# A minibinder at the surface of ElaA

## The starting design

The starting design is a helical minibinder of 94 residues that rests against the bacterial protein ElaA.

Target sequence: MNWSLKPWSELSTDELYELLALRAEVFVVEQTCPFQDLDGLDRQEGVWHLLGWQEGKLAAYARLMAPGISDEQGSAIGRVVTSPARRGAGLGHQLLEEAVRHCRARWPDHSIWLGAQAHLQGFYGQHGFVTEGEGYIEDDIPHIGMRRG

Starting binder sequence: SMEEVLKEVSKDQVKVIKKLAKVSKKDKEKFIDDELEILKEKYATRPYAKIISRLLESYFRYLKRQTKEDLSDEELEEKLINELKDYIFDFFLQ

In silico complex, binder last:
């Protein structure tokens, strides 16, 4: 895996196309969940795009947001996606490790927040996250917020 | 719970992987399509049917791609069984 972290202004048009194509492939096509994925945050100051490349192809992506953008107190990890063609080799764990490392390096005095599907609590717990707040249902799947220092 | 349903789904997926290793190469794609329909029907009336159907569709497309790799049936079976837990995690990671 070859990792890069870039703000909007440093993304090439090819990089932008690839990350949006991967998000659309997973969220819209595979998950069949119609929502406005392009929510206006991708171009905002304090928003960073984590790209994981494998054999010249984008295999993993996450969006990292500075404190105050998505979460009032901490940074946030979202739009976490792995390429369907590359799954099964621990890629999701690698992506979370890189995302956490970058959030801690960039915003060391702030916690990290994410919204998790409840059945993944154990996986996020392995990366230092602890449940926060009450659970909720979204698209018929239980969710809960999680935070780490 | 979703965890209980996913344990059942993963057991079914392992059974499919083991059967796939015994299917001739020319017949693997049809076998995969047939097994997908069987499992989609099995889980259609169960809790979380919508997301389980998407997982199954995603995984079975992955199976088709893997049958085109230059691996023996034994190597393919071992790889797929070893990868299954991480595949399911990667699918739900969002």
């Amino acid at each position: 895996m070859n990792w890069s972290l870039k703000p909007w202004s440093e993304l090439s048009t090819d990089e932008l196309y690839e990350l949006l194509a991967l998000r659309a492939e997973v969220f819209v096509v595979e998950q069949t969940c119609p929502f406005q994925d392009l929510d206006g945050l991708d171009r905002q100051e304090g928003v960073w795009h984590l790209l994981g490349w494998q054999e010249g192809k984008l295999a993993a992506y996450a969006r990292l947001m500075a404190p105050g953008i998505s979460d009032e107190q901490g940074s946030a990890i979202g739009r976490v996606v792995t390429s369907p063609a590359r799954r099964g080799a621990g890629l999701g764990h690698q992506l979370l490790e890189e995302a956490v490392r970058h959030c801690r390096a960039r915003w060391p005095d702030h916690s990290i927040w994410l919204g998790a599907q409840a059945h993944l609590q154990g996986f996020y717990g392995q990366h230092g996250f602890v449940t926060e707040g009450e659970g909720y249902i979204e698209d018929d799947i239980p969710h809960i917020g999680m935070r780490r220092g | 719970s979703m965890e209980e349903v996913l344990k059942e789904v993963s057991k079914d997926q392992v059974k499919v992987i083991k059967k796939l290793a015994k299917v001739s190469k020319k017949d693997k794609e049809k076998f995969i399509d047939d097994e997908l329909e069987i499992l989609k029907e099995k889980y259609a009336t169960r809790p979380y049917a919508k997301i389980i159907s998407r997982l199954l569709e995603s995984y079975f497309r992955y199976l088709k791609r893997q049958t085109k790799e230059d691996l023996s049936d034994e190597e393919l079976e071992e790889k797929l069984i070893n990868e299954l837990k991480d595949y399911i995690f990667d699918f739900f990671l969002q």

The binder's fourth helix and short tail lie along the target loop that includes Arg87 and Gly88. Binder Asp90 hydrogen bonds to the target backbone here, while binder Phe91 leans on target Glu30, Gln31 and Arg87. From the third helix, Arg54 and Ser58 make polar contacts along the target stretch from Glu30 to Thr32. From the first, Met2 and Leu6 meet target His119, as does Phe92 from the fourth.

All structures here are computed, and every change in binding is a model's judgment of the predicted interface rather than a measurement. Each mutant is built from and compared with the incumbent, the best design at that point.

## The chain ends and the fourth helix

When Met2Ile/Gln94Leu is modeled, the complex with the target is stabilized. Leu94 keeps the contact that glutamine makes with target Phe27 and adds one with target Gln31, whereas Ile2 holds target His119 but leaves Ile141. Binder Arg65 also loses a hydrogen bond to the target backbone. Broader packing at the tail may outweigh these losses, though neither swap is tested alone. This mutant becomes the incumbent.

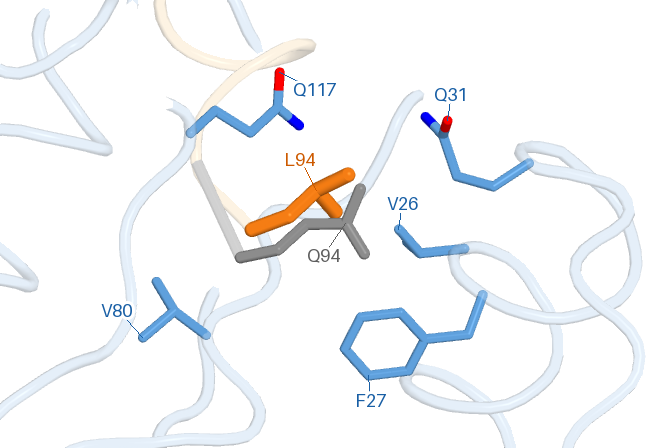
Gln94Leu near target Phe27 and Gln31, with the old side chain in gray, the new one in orange and target residues in blue. These views use one predicted model apiece and draw its polar contacts as dashes; the description keeps to bonds found in a majority of the models.

The binding prediction for Phe91Leu is a large loss. The incumbent's phenylalanine lies against target Glu30, Gln31 and Arg87, but the mutant cannot be placed reliably on the target. Leucine is also hydrophobic, so the site probably needs the ring's breadth and flat face. Phe91 stays.

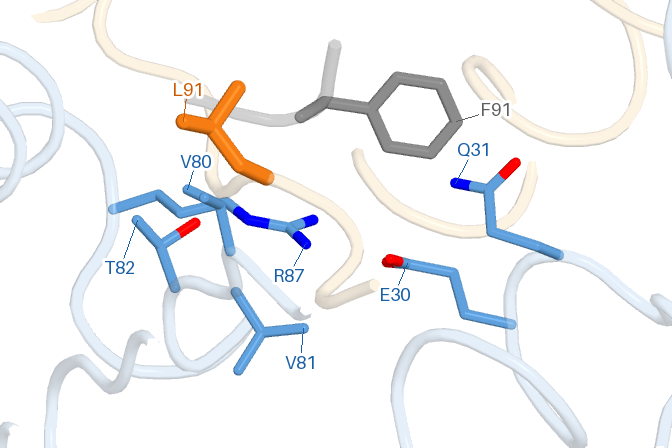
Phe91Leu, laid onto the incumbent's pose beside target Glu30, Gln31 and Arg87.

If the binder takes on Asp86Leu/Tyr87Met/Phe89Ile/Phe91Asp, its engagement is expected to be severely impaired. The original residues touch the target at Gly88, Arg87, Phe123 and Glu30, among others, and no dependable arrangement emerges for their replacements. Asp91 would remove the ring and bring a negative charge toward target Glu30, a plausible cause that cannot be separated from the other swaps. None is kept.

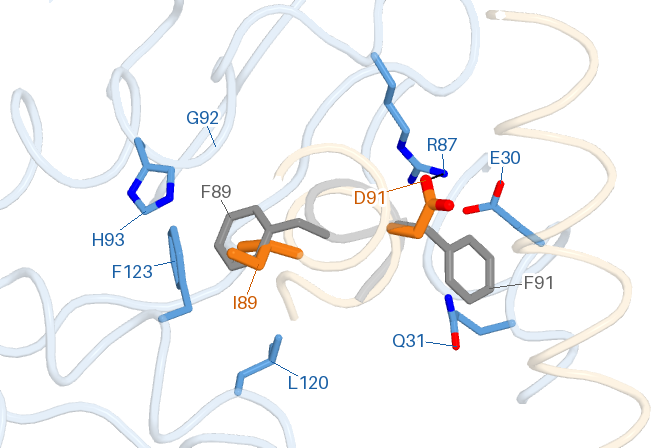
Phe91Asp and Phe89Ile with target Glu30, Arg87, Leu120 and Phe123.

The Asp90Glu mutant's affinity is estimated to be higher than the incumbent's. Aspartate already hydrogen bonds to the backbone of target Gly88 and Gly92. Glutamate keeps both bonds and adds the backbone of target Leu91, while giving up target Thr82. Its extra methylene may seat the carboxylate better among the backbone amides, which are good partners for an anion. The backbones of binder Phe91 and Phe92 also gain hydrogen bonds, to target Gln31 and Gln117 respectively, although some contacts with target Arg87 lapse. Glu90 is carried forward.

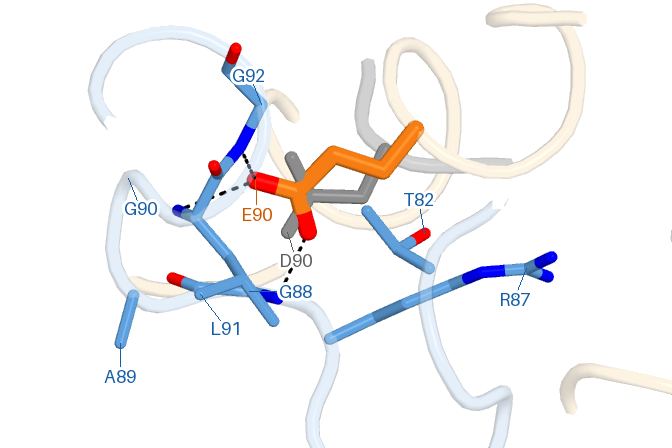
Asp90Glu beside target Thr82, Gly88, Leu91 and Gly92.

Edited by Phe91Val, the binder is predicted to bind much less strongly. Phenylalanine now packs against target Glu30 and Gln31, and with valine the model finds no trustworthy placement. A short, branched side chain presumably cannot cover the same surface, consistent with the leucine result. The incumbent stands.

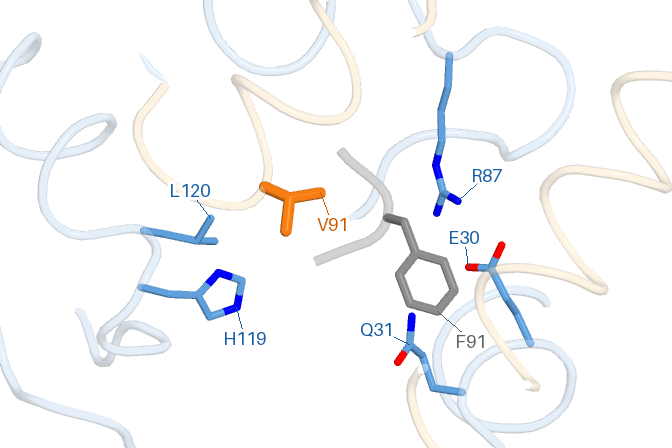
Phe91Val, superimposed on the incumbent's pose near target Glu30, Gln31 and Arg87.

## The faces toward target Gln31 and Phe123

Modeling Leu6Val/Tyr48Glu/Arg54His/Phe89Leu gives a destabilized complex. His54 preserves arginine's hydrogen bonds to target Gln31 and Thr32, but this shorter, largely neutral residue makes no salt bridge with target Asp139. Leu89 retains target Phe123 and loses Gly92 and Leu120, while the faint contacts of binder positions 6 and 48 disappear. Any of these losses could contribute, and the mutant is set aside.

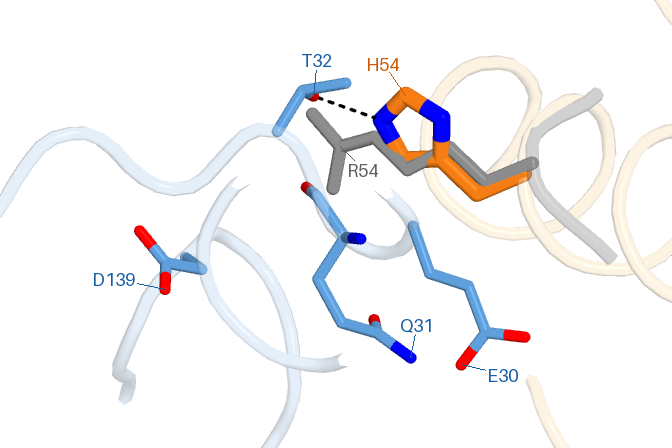
Arg54His with target Gln31, Thr32 and Asp139.

The computed binding call for Ile2Met/Gln13Leu/Phe89Ile/Leu94Gln is a gain. Two of these swaps restore starting residues. Met2 touches target His119 and Ile141, as isoleucine does by this stage, and Gln94 trades leucine's packing for a backbone-to-backbone hydrogen bond with target Val80. Ile89 leaves target Gly92 but keeps the hydrophobic pair Leu120 and Phe123, and binder Leu13 has no lasting contact. Binder Glu90 also gains a hydrogen bond to target Thr82, amid other gains and losses.

No single swap can be credited, but Gln94 now makes a bond it lacks in the starting design, which suggests that a residue's value depends on its surroundings. All four swaps enter the incumbent.

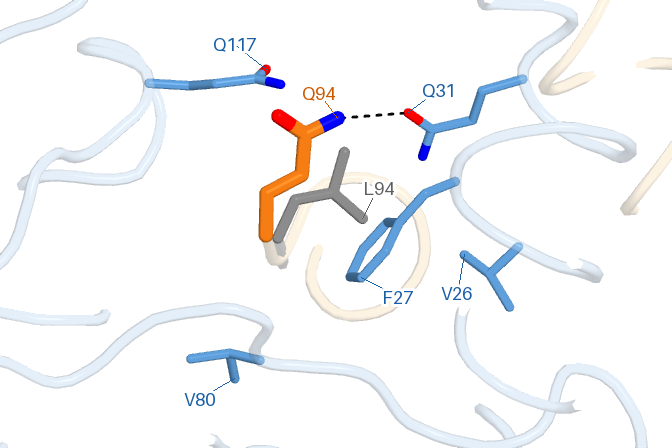
Leu94Gln near target Phe27, Gln31 and Val80.

With Met2Arg/Phe91Tyr, predicted engagement is greatly impaired. Arg2 exchanges methionine's packing against target His119 and Ile141 for a hydrogen bond to target Gln117, and binder Leu6 loses His119 too. Tyr91 reproduces the contacts of phenylalanine, so any cost of its hydroxyl is not evident from them. The loosened first helix may be responsible, but the pair leaves this unresolved. Both swaps are dropped.

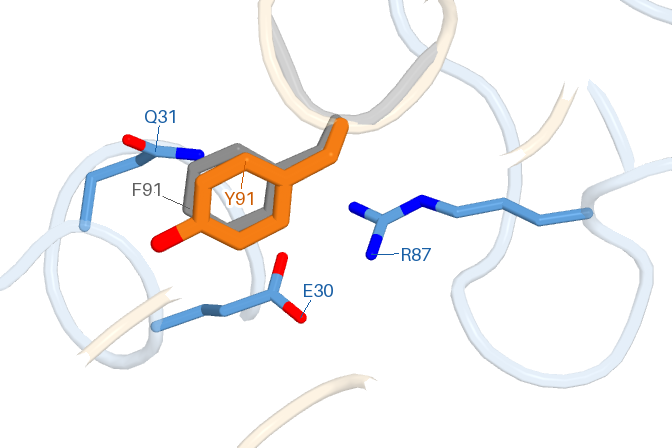
Phe91Tyr against target Glu30, Gln31 and Arg87.

The estimated affinity of Arg54Ala/Phe91Glu is far below the incumbent's. Alanine gives up arginine's hydrogen bond to target Thr32 and only grazes the surface. Glu91 forms a salt bridge with target Arg87, but loses the ring's packing against target Gln31 and sits near the like charge of target Glu30. The new ion pair apparently cannot offset the combined costs, and the incumbent remains.

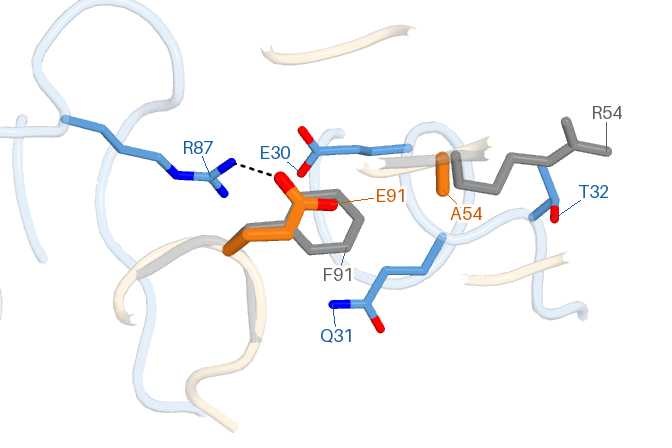
Phe91Glu and Arg54Ala with target Glu30, Gln31, Thr32 and Arg87.

## The glycine-rich target loop and the periphery

If the binder carries Leu6Thr/Tyr62Glu/Glu83Asn/Glu90Asn, it is expected to bind less strongly. Asn90 keeps hydrogen bonds to target Thr82 and Gly92 but loses those to the backbone of target Gly88 and Leu91. Thr6 no longer holds target His119, whereas binder positions 62 and 83 change little. A short, neutral amide plausibly fits the loop less well than glutamate, although its effect is not isolated. The mutant is not adopted.

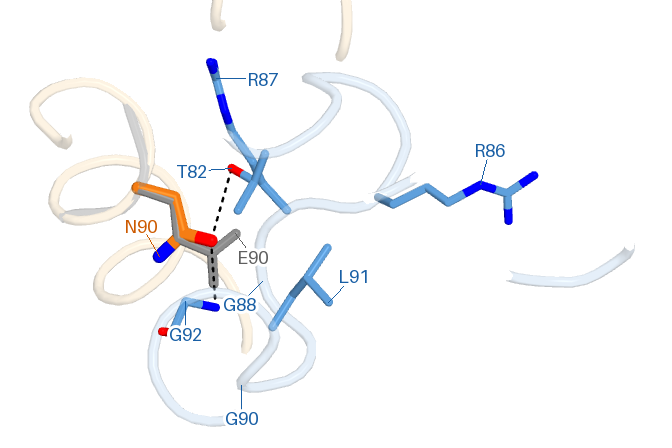
Glu90Asn beside target Thr82, Gly88, Leu91 and Gly92.

When Ser72Thr is modeled, the complex is essentially unaffected. This position lies in a binder loop where neither residue makes sustained contact with the target, so the added methyl group seems to have nothing to act on. Ser72 is retained.

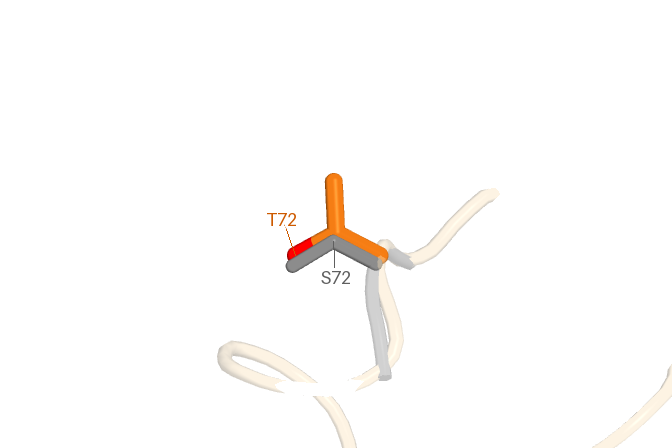
Ser72Thr, with no target residue close enough to be drawn.

The binding prediction for Glu3Asp is no appreciable change. Both acids pack against target His119 from the first helix, suggesting that this contact tolerates a shorter side chain. The incumbent keeps Glu3.

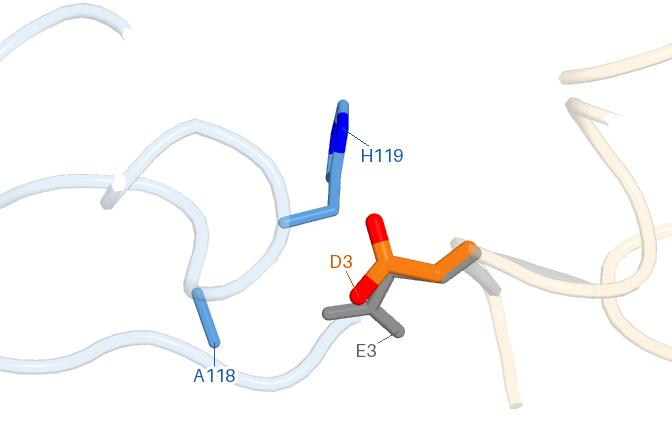
Glu3Asp next to target Ala118 and His119.

## The surface around target His119 and Leu120

Should the binder take on Asp86Gly/Ile89Asn/Phe91Met/Gln94His, its modeled engagement is sharply impaired. Polar Asn89 loses target Phe123, Met91 stops packing against target Gln31, and Gly86 only brushes target Gly88. His94 preserves the bond to target Val80, as a backbone interaction can. Thinner packing is a likely explanation, and glycine may also weaken the helix, but the individual shares are unknown. The swaps are discarded.

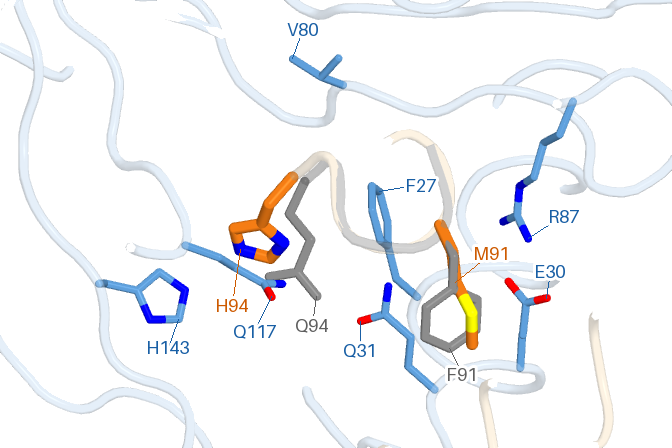
Gln94His and Phe91Met with target Glu30, Gln31, Val80 and Arg87.

For Glu3Asn/Tyr48Lys/Glu83Ser/Phe92Asn, affinity is estimated to be much lower than the incumbent's. Asn92 still touches target His119 and Leu120, but a backbone hydrogen bond replaces the packing against target Gln117. Asn3 nearly leaves His119, Lys48 exchanges target Pro142 for a bond to the backbone of target Asp140, and Ser83 stays on target Gly88. These modest shifts do not fully explain so large a drop, although replacing an aromatic ring with a small amide may bury less hydrophobic surface. The incumbent is unchanged.

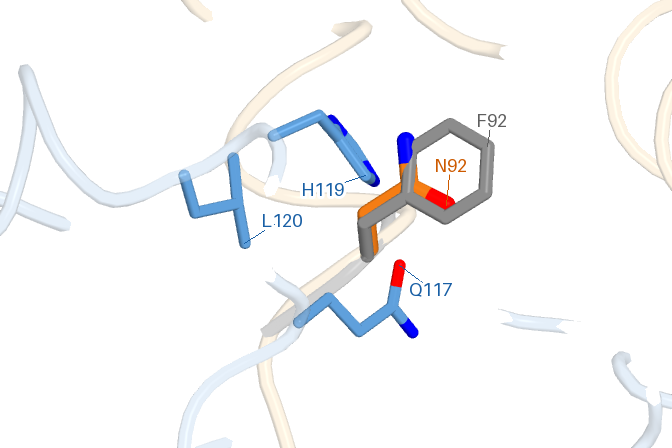
Phe92Asn among target Gln117, His119 and Leu120.

With the single swap Met2Asp, the binder is predicted to bind less strongly. Methionine covers target His119 and Ile141, whereas aspartate merely skims target Pro142, and binder Glu3 also leaves His119. New hydrogen bonds from binder Arg54 and Tyr87 evidently do not compensate. Since isoleucine also packs here and arginine does not, the patch appears to prefer a nonpolar side chain. Met2 stays.

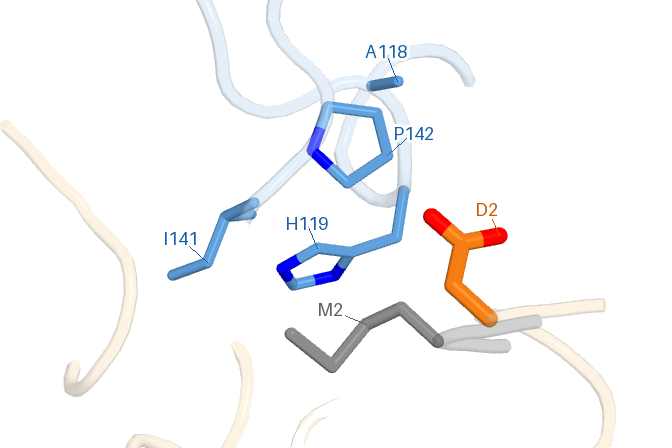
Met2Asp near target His119, Ile141 and Pro142.

## The interface as a whole

The best design overall is the incumbent produced by Ile2Met/Gln13Leu/Phe89Ile/Leu94Gln. With the earliest swaps reversed, it differs from the start only by Gln13Leu/Phe89Ile/Asp90Glu. Its predicted binding is far better than that of the starting design, and its interface is modeled with confidence.

Final binder sequence: SMEEVLKEVSKDLVKVIKKLAKVSKKDKEKFIDDELEILKEKYATRPYAKIISRLLESYFRYLKRQTKEDLSDEELEEKLINELKDYIIEFFLQ

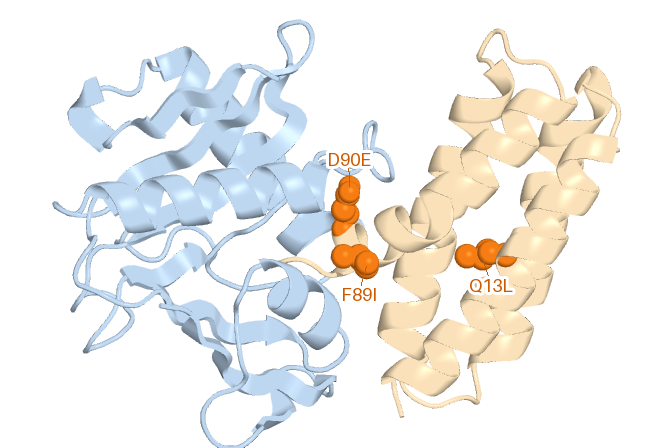
The final complex, with the target in pale blue, the binder in pale orange and side chains that differ from the start as orange spheres.

The predictions favor a binder anchored by the end of its fourth helix. The firmest evidence, from single swaps, supports glutamate at position 90, reaching the backbone of target Gly88, Leu91 and Gly92, and phenylalanine at 91, lying across target Glu30, Gln31 and Arg87. A nonpolar residue such as methionine is favored at binder position 2, against target His119 and Ile141. Combined swaps point more tentatively to binder Ile89 and Phe92 around target Leu120, and to binder Arg54 beside target Gln31 and Thr32.

Conservative swaps at binder positions 3 and 72 make little predicted difference. The changes to avoid are smaller aliphatic side chains at 91 and aspartate at 2 and, with less certainty, an acid at 91, a short neutral amide at 90 and small polar residues at 89 or 92.